User: What is the target, and where does the binder sit? These are the starting sequences.

Target: MADKTRIDPDQARAENARLKNIAARFQSSVDKIKADAAAKDGCWGGDKFGEAFAKGYKPGATQMLDNSGKIDEGVEGATKQIDQTITEFEKTDENNSKNL

Starting binder: PSELEKMYIKAIEYLKEIGENEIEKDAKEIYEKIEELKEKDKEKYELAKLHFELLYNTIAFMSFFKNLGFDKMYKKSKAPAKQVIKVLEGILKN

The two are predicted to dock like this:
């Protein structure tokens, strides 16, 4: 989205919508894993997965979920950057139209 | 095709498009092992499917950011993808 001469505002808005859809699916997959882990932790005190498996799985899964949360900050920034590019393009196009 | 297979096909398409050969190799091996579990260990199969969905959505971010030139976000999304792969490998190992 860096080349103003190639920006189509409707296409850029579609890319923002696509990004938001990917982010929603991503968050849904994170939430499903959190819910599954919570359900298993609460049912059997560790016996549901076996203690060795739970010890190996939980720390890695926890770090994975924490790192996944950091993607949300980047998505917000990318969405804002695309919106700003659309706004700047529409200002420039409006000004050029006035010079008919 | 199943929802898992649809995600796999699309994930591989994304990875080929953006040239992530090592992640592509890992995703293929993981998918094959998940499908082997379907009839052998339903609990691990379902757990692995949940994590493969996360992997797929992370790869979709990688593809999106690479194609639009958000190089910082592309690089930032690779570490989570590799981490999900490590978690999946742990699930599939026993």
């Amino acid at each position: 989205m860096a080349d103003k001469t190639r920006i189509d505002p409707d296409q850029a808005r579609a890319e923002n919508a696509r990004l938001k859809n990917i982010a929603a699916r991503f968050q849904s997959s994170v939430d499903k894993i959190k819910a599954d882990a919570a359900a298993k932790d609460g049912c059997w005190g560790g016996d549901k997965f076996g203690e060795a498996f739970a010890k190996g799985y939980k720390p890695g899964a926890t770090q994975m979920l924490d790192n996944s949360g950091k993607i949300d900050e980047g998505v917000e920034g990318a969405t804002k950057q695309i919106d700003q590019t659309i706004t700047e393009f529409e200002k420039t196009d409006e000004n050029n139209s006035k010079n008919l | 095709p199943s929802e898992l297979e649809k995600m796999y096909i699309k994930a591989i398409e994304y990875l080929k498009e953006i040239g992530e050969n090592e992640i592509e190799k890992d995703a293929k091996e993981i998918y094959e092992k998940i499908e082997e579990l379907k009839e052998k260990d339903k609990e691990k199969y379902e757990l692995a499917k949940l994590h493969f969905e996360l992997l797929y959505n992370t790869i979709a971010f990688m593809s999106f950011f690479k194609n639009l030139g958000f190089d910082k976000m592309y690089k930032k999304s690779k570490a989570p993808a590799k981490q999900v792969i490590k978690v999946l490998e742990g699930i599939l190992k026993n």

Reply: The target is a WXG100 family type VII secretion target from Lentzea, possibly a single domain of it. The site is a long helical surface with hydrophobic residues such as I22, F26, Y57, M64 and I71, plus a loop carrying K48 and F49. The 94-residue minibinder meets it mainly through its own helices 3 and 4. All structures and outcomes here are model predictions, untested by experiment.

User: What does V84→H do in the binder's helix 4?

Reply: The design ranks far worse, so the start remains the running best. Histidine lies against target M64 as valine does, but other contacts disappear: binder L47 with target F49, binder H51 with target M64, and binder E53 with target S29. The larger, polar ring probably fits poorly and shifts the interface.

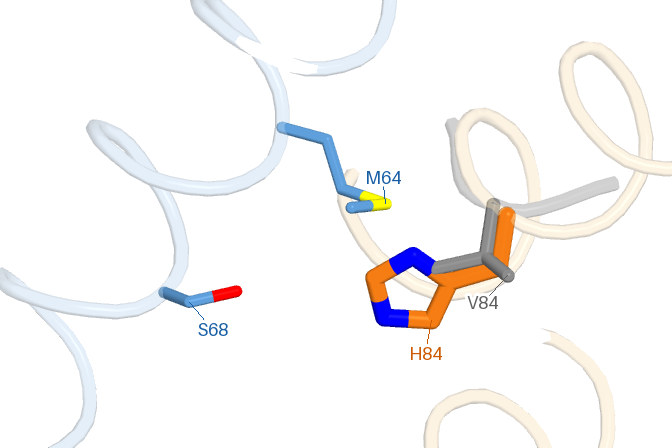
Binder V84→H beside target M64 and S68, with the old side chain gray, the new one orange and target residues blue. Only one of the repeated predictions is pictured each time, with dashes for its possible hydrogen bonds; the text goes by what most predictions agree on, which may be fewer bonds.

User: And F61→L, in helix 3?

Reply: Predicted affinity rises, and this becomes the running best. Phenylalanine contacts target L19, I22, A23, F26, I71 and V75, while leucine keeps only I22 and F26. It still offers a nonpolar side chain to a nonpolar patch, but the contacts do not explain the gain.

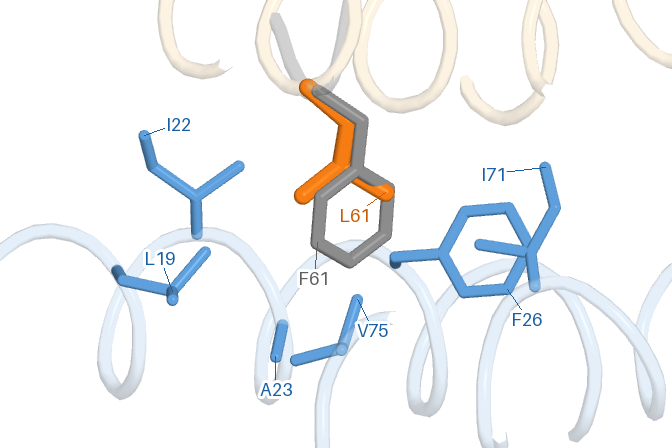
Binder F61→L with target L19, I22, F26, I71 and V75.

User: What about H51→Y together with L61→G?

Reply: The pair ranks far worse and is dropped. No reliable bound arrangement emerges, so the new contacts are unknown. Binder H51 normally nestles against target I33, Y57 and M64 and hydrogen-bonds to Y57. Tyrosine may crowd that space, while glycine removes leucine's packing and tends to destabilize helices. Either could be responsible.

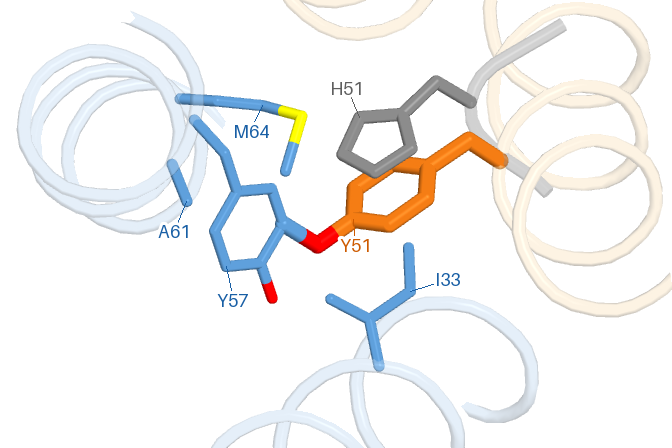
Binder H51→Y with target I33, Y57, A61 and M64.

User: How does L47→A fare in helix 3?

Reply: It is predicted to bind more weakly, so leucine stays. Leucine rests against target F53 and Y57, whereas alanine only grazes target K40. A methyl group seems too short to cover those aromatic rings.

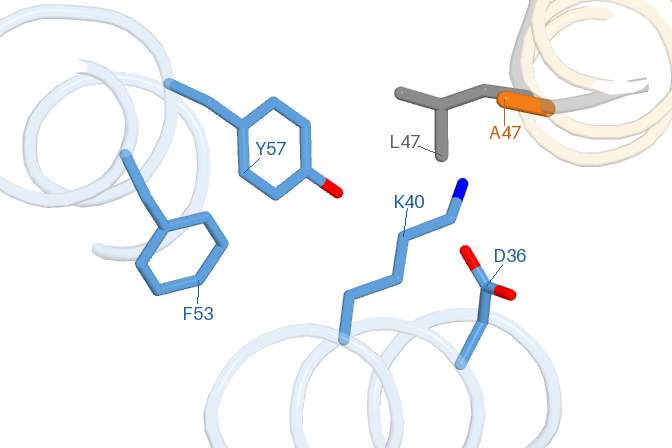
Binder L47→A with target K40, F53 and Y57.

User: What happens with L54→V and T58→F in the same helix?

Reply: Predicted affinity falls sharply, and neither is kept. Valine hardly reaches target F26, S29, I33 and M64, which leucine covers. Phenylalanine packs against target F26 and I71, where threonine just brushes F26. Binder E53 gains a hydrogen bond to target S29 but loses its salt bridge to target K32, and binder N57 loses its contacts with target R25. A shorter side chain beside a bulkier one may unseat the helix, though their effects cannot be separated.

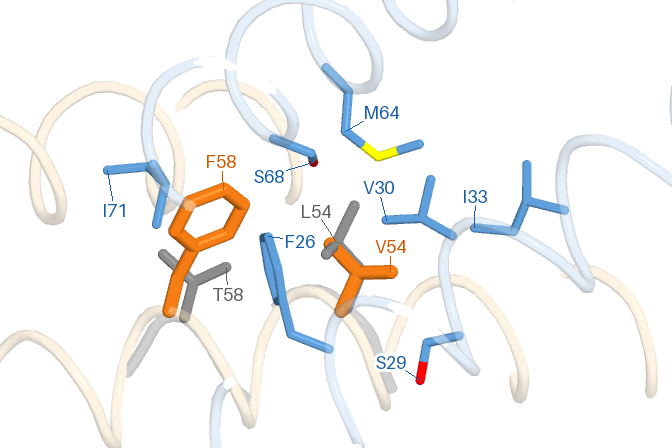
Binder L54→V and T58→F with target F26, S29, I33, M64 and I71.

User: What does E53→F do on its own?

Reply: It ranks about the same and is not adopted. Glutamate contacts target S29 and forms a salt bridge with target K32, while phenylalanine only skims S29. The bridge appears dispensable, perhaps because water competes for those charges.

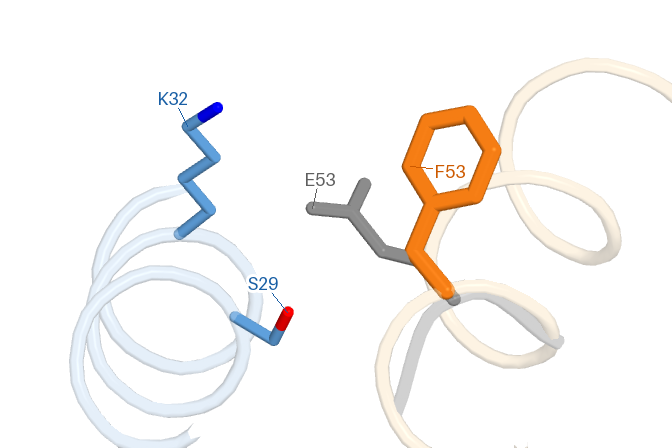
Binder E53→F with target S29 and K32.

User: How about P80→Y with G90→I, both in helix 4?

Reply: This design ranks far better and becomes the running best, retaining L61. Proline contacts only target I71. Tyrosine spreads across target F26, M64, N67, S68 and I71 and hydrogen-bonds to the M64 backbone. Isoleucine meets target G56 and Y57, where glycine has no stable contact, and binder F65 gains target A78.

Both substitutions plausibly bury more nonpolar surface, and replacing proline and glycine may also steady the helix. Because they arrive together, neither can be credited alone.

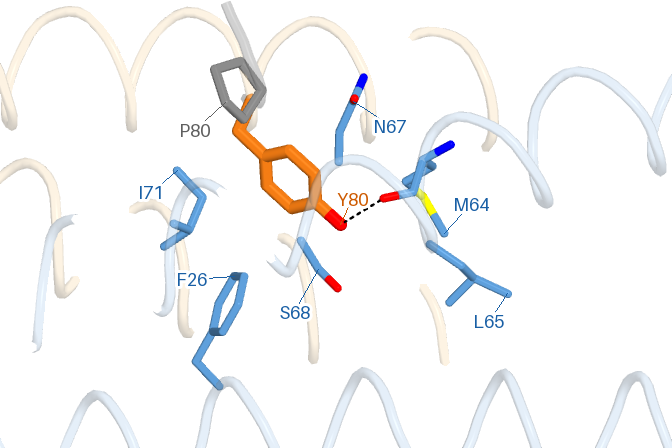
Binder P80→Y with target F26, M64, N67, S68 and I71.

User: What comes of F64→N in helix 3?

Reply: Predicted affinity is essentially unchanged, so the running best stands. Phenylalanine lies across target E15, R18, L19 and I22, and the smaller, polar asparagine keeps just I22. The ring's broad contact apparently contributes little.

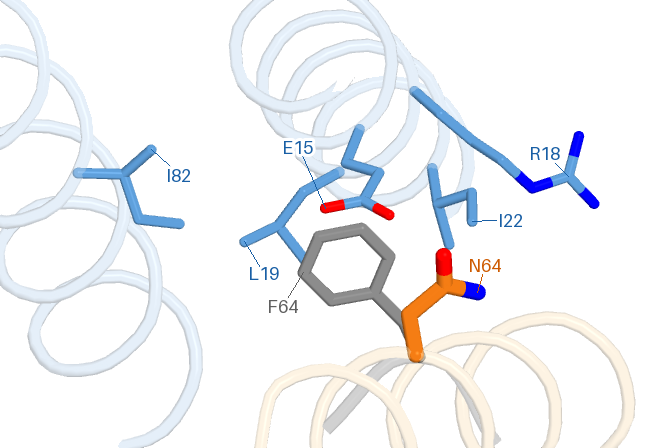
Binder F64→N with target E15, R18, L19 and I22.

User: And E43→S, toward the other end of that helix?

Reply: The ranking holds steady, and glutamate stays. It contacts target K48 and F49, while serine retains only F49. Neither its length nor its negative charge seems necessary beside this loop.

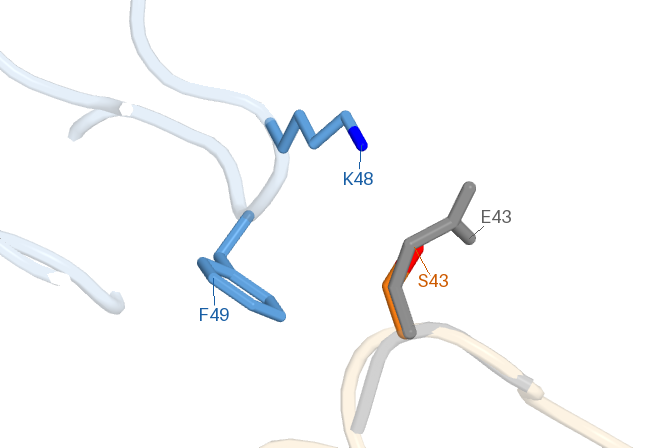
Binder E43→S with target K48 and F49.

User: What about combining F64→M with K76→A?

Reply: They are predicted to bind about as tightly as the running best and are not carried forward. Methionine keeps target R18, L19 and I22 but loses E15. Alanine, like lysine, only grazes target I71. Binder Y14 gains a hydrogen bond to target R18, while binder F65 loses target A78. These shifts may be minor or may cancel.

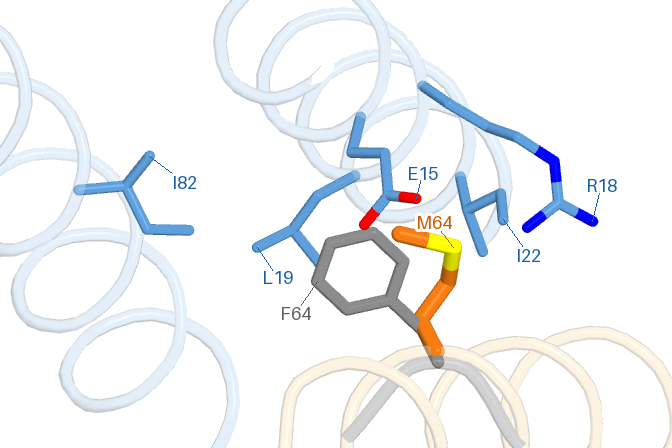
Binder F64→M with target E15, R18, L19 and I22.

User: Does A60→K in helix 3 change anything?

Reply: It ranks about level, so alanine remains. Both residues contact target I22, but lysine also brings a positive charge near target R25. Its flexible chain may let water soften the repulsion.

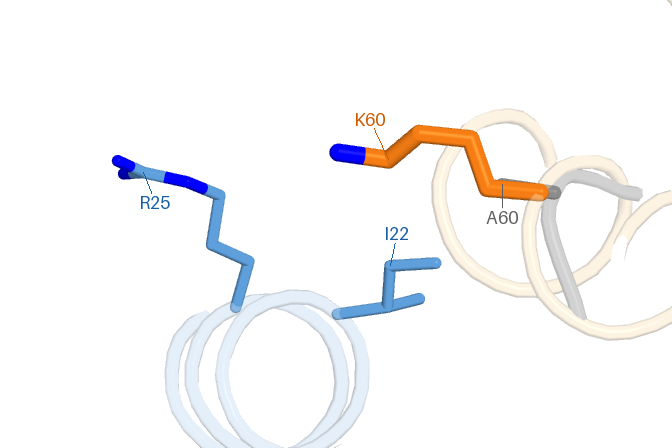
Binder A60→K with target I22 and R25.

User: What is the effect of F64→R?

Reply: Expected affinity hardly moves, and the substitution is not kept. Arginine preserves phenylalanine's contacts with target R18 and I22, loses L19, and forms a salt bridge with E15. It also sits close to the like charge of R18, which may offset the attraction. Given the asparagine result, the position may simply be tolerant.

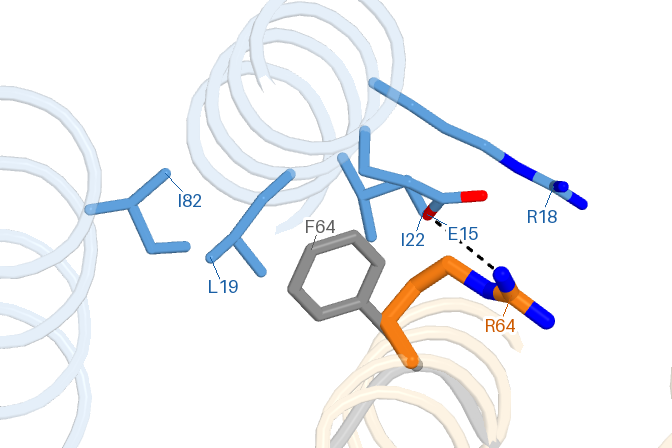
Binder F64→R with target E15, R18, L19 and I22.

User: How does L61→F do alongside F64→M?

Reply: The two rank about the same as the running best, which stays. Leucine in this background contacts target I22, F26 and V75, and phenylalanine adds L19, A23 and I71. Methionine covers target E15, R18, L19 and I22, like the ring it replaces, and binder L68 gains target L19. Leucine's earlier advantage does not show here, so it may depend on the accompanying substitutions.

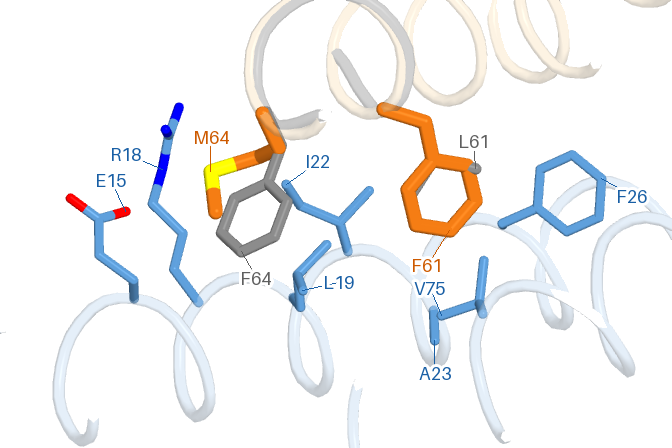
Binder L61→F and F64→M with target R18, L19, I22, F26 and V75.

User: What about K44→Y in helix 3?

Reply: Predicted binding is much the same, and lysine is retained. Both side chains lie against target F49 and F53, and binder Q83 picks up packing against target N67. Lysine's long carbon chain may already supply what a ring would offer.

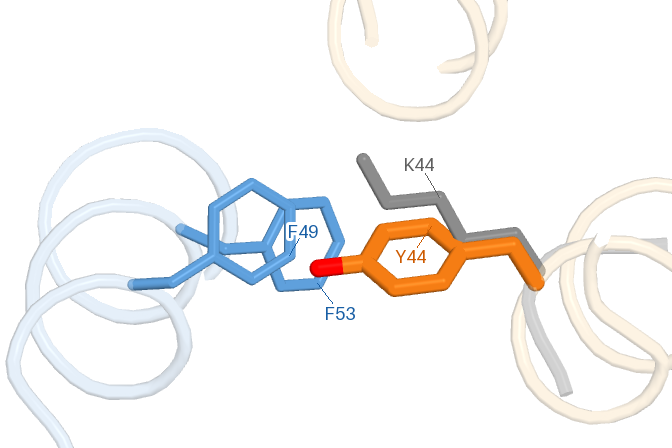
Binder K44→Y with target F49 and F53.

User: And L68→M, in the same helix?

Reply: It makes no clear difference to the ranking and is left out. Leucine and methionine both rest against target E15, and neither can pair with its charge, which probably makes them interchangeable.

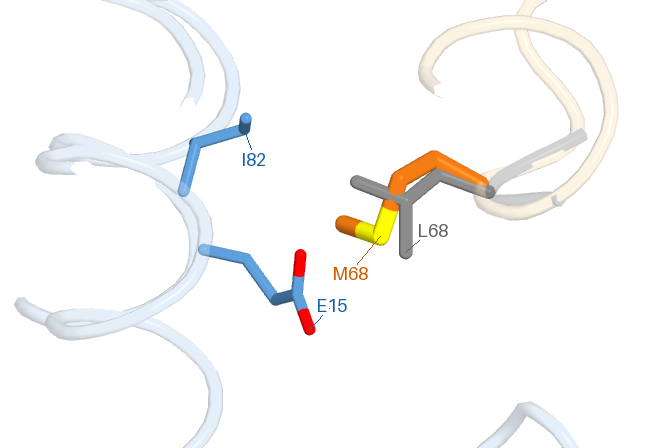
Binder L68→M with target E15 and I82.

User: What do E43→D and L68→F do together?

Reply: Predicted affinity stays roughly level, so neither is adopted. Aspartate keeps target F49 and turns glutamate's contact with target K48 into a salt bridge. Phenylalanine meets target E15 as leucine does. Meanwhile, binder F64 loses target I22 and binder F65 loses target A78. The bridge may be worth little, or those losses may mask it.

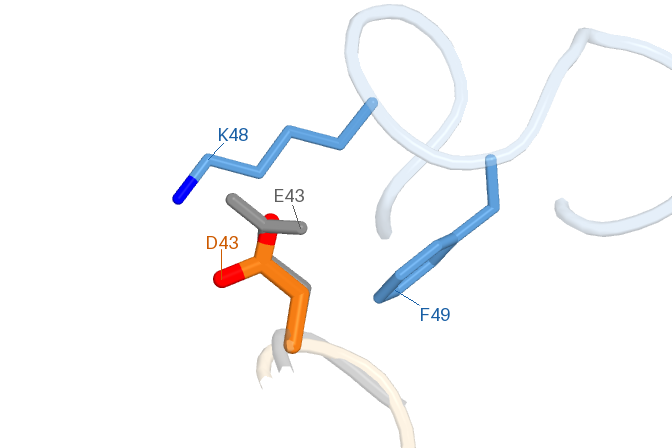
Binder E43→D with target K48 and F49.

User: How does K76→Y fare in helix 4?

Reply: It ranks alongside the running best without replacing it. Tyrosine, like lysine, makes only glancing contact with target I71, and binder F65 loses target V75 and A78. The position seems too peripheral for a ring to add useful packing.

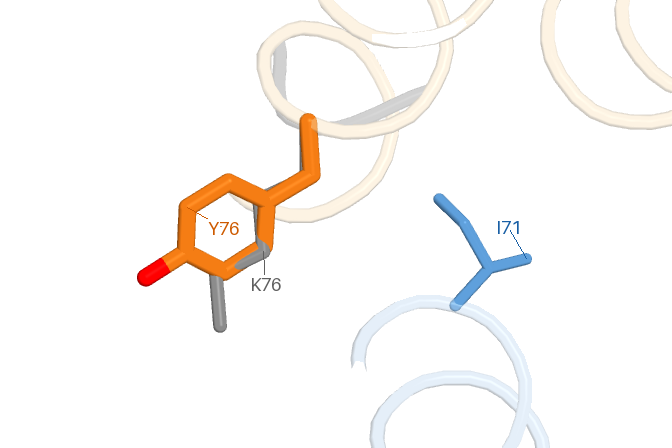
Binder K76→Y with target I71.

User: Which design is best overall?

Reply: The one carrying F61→L, P80→Y and G90→I. It ranks far better than the start, and its interface is predicted with confidence.

Final binder: PSELEKMYIKAIEYLKEIGENEIEKDAKEIYEKIEELKEKDKEKYELAKLHFELLYNTIALMSFFKNLGFDKMYKKSKAYAKQVIKVLEIILKN

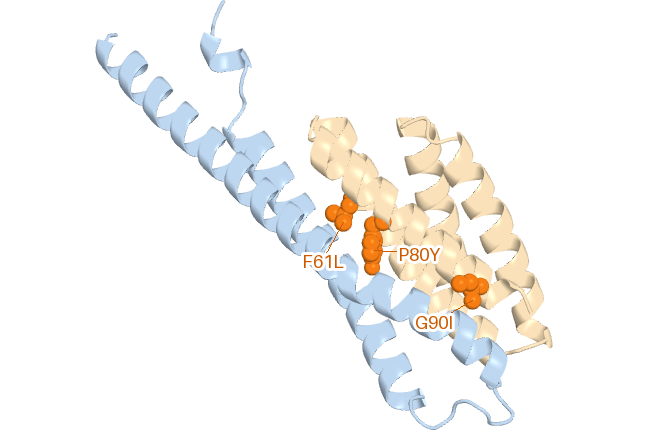
The whole final complex, with the target pale blue, the binder pale orange and side chains that differ from the start as orange spheres.

User: What does this target want from a binder?

Reply: The predictions favor well-fitted hydrophobic coverage of target F26, F53, Y57, M64 and I71. On binder helix 4, that means tyrosine at 80, offering a ring and a hydrogen bond, together with isoleucine at 90 and a compact valine at 84. On helix 3, they favor leucine's reach at 47 and a sizeable nonpolar residue at 61, where leucine wins in the starting background. Binder H51 and L54 sit centrally and look worth keeping, although each changes only as part of a pair.

Binder positions 43, 44, 53, 60, 64, 68 and 76 tolerate the substitutions tried, and designs with added salt bridges show no predicted gain. The changes to avoid are histidine at 84, alanine at 47, and the combinations H51→Y with L61→G and L54→V with T58→F.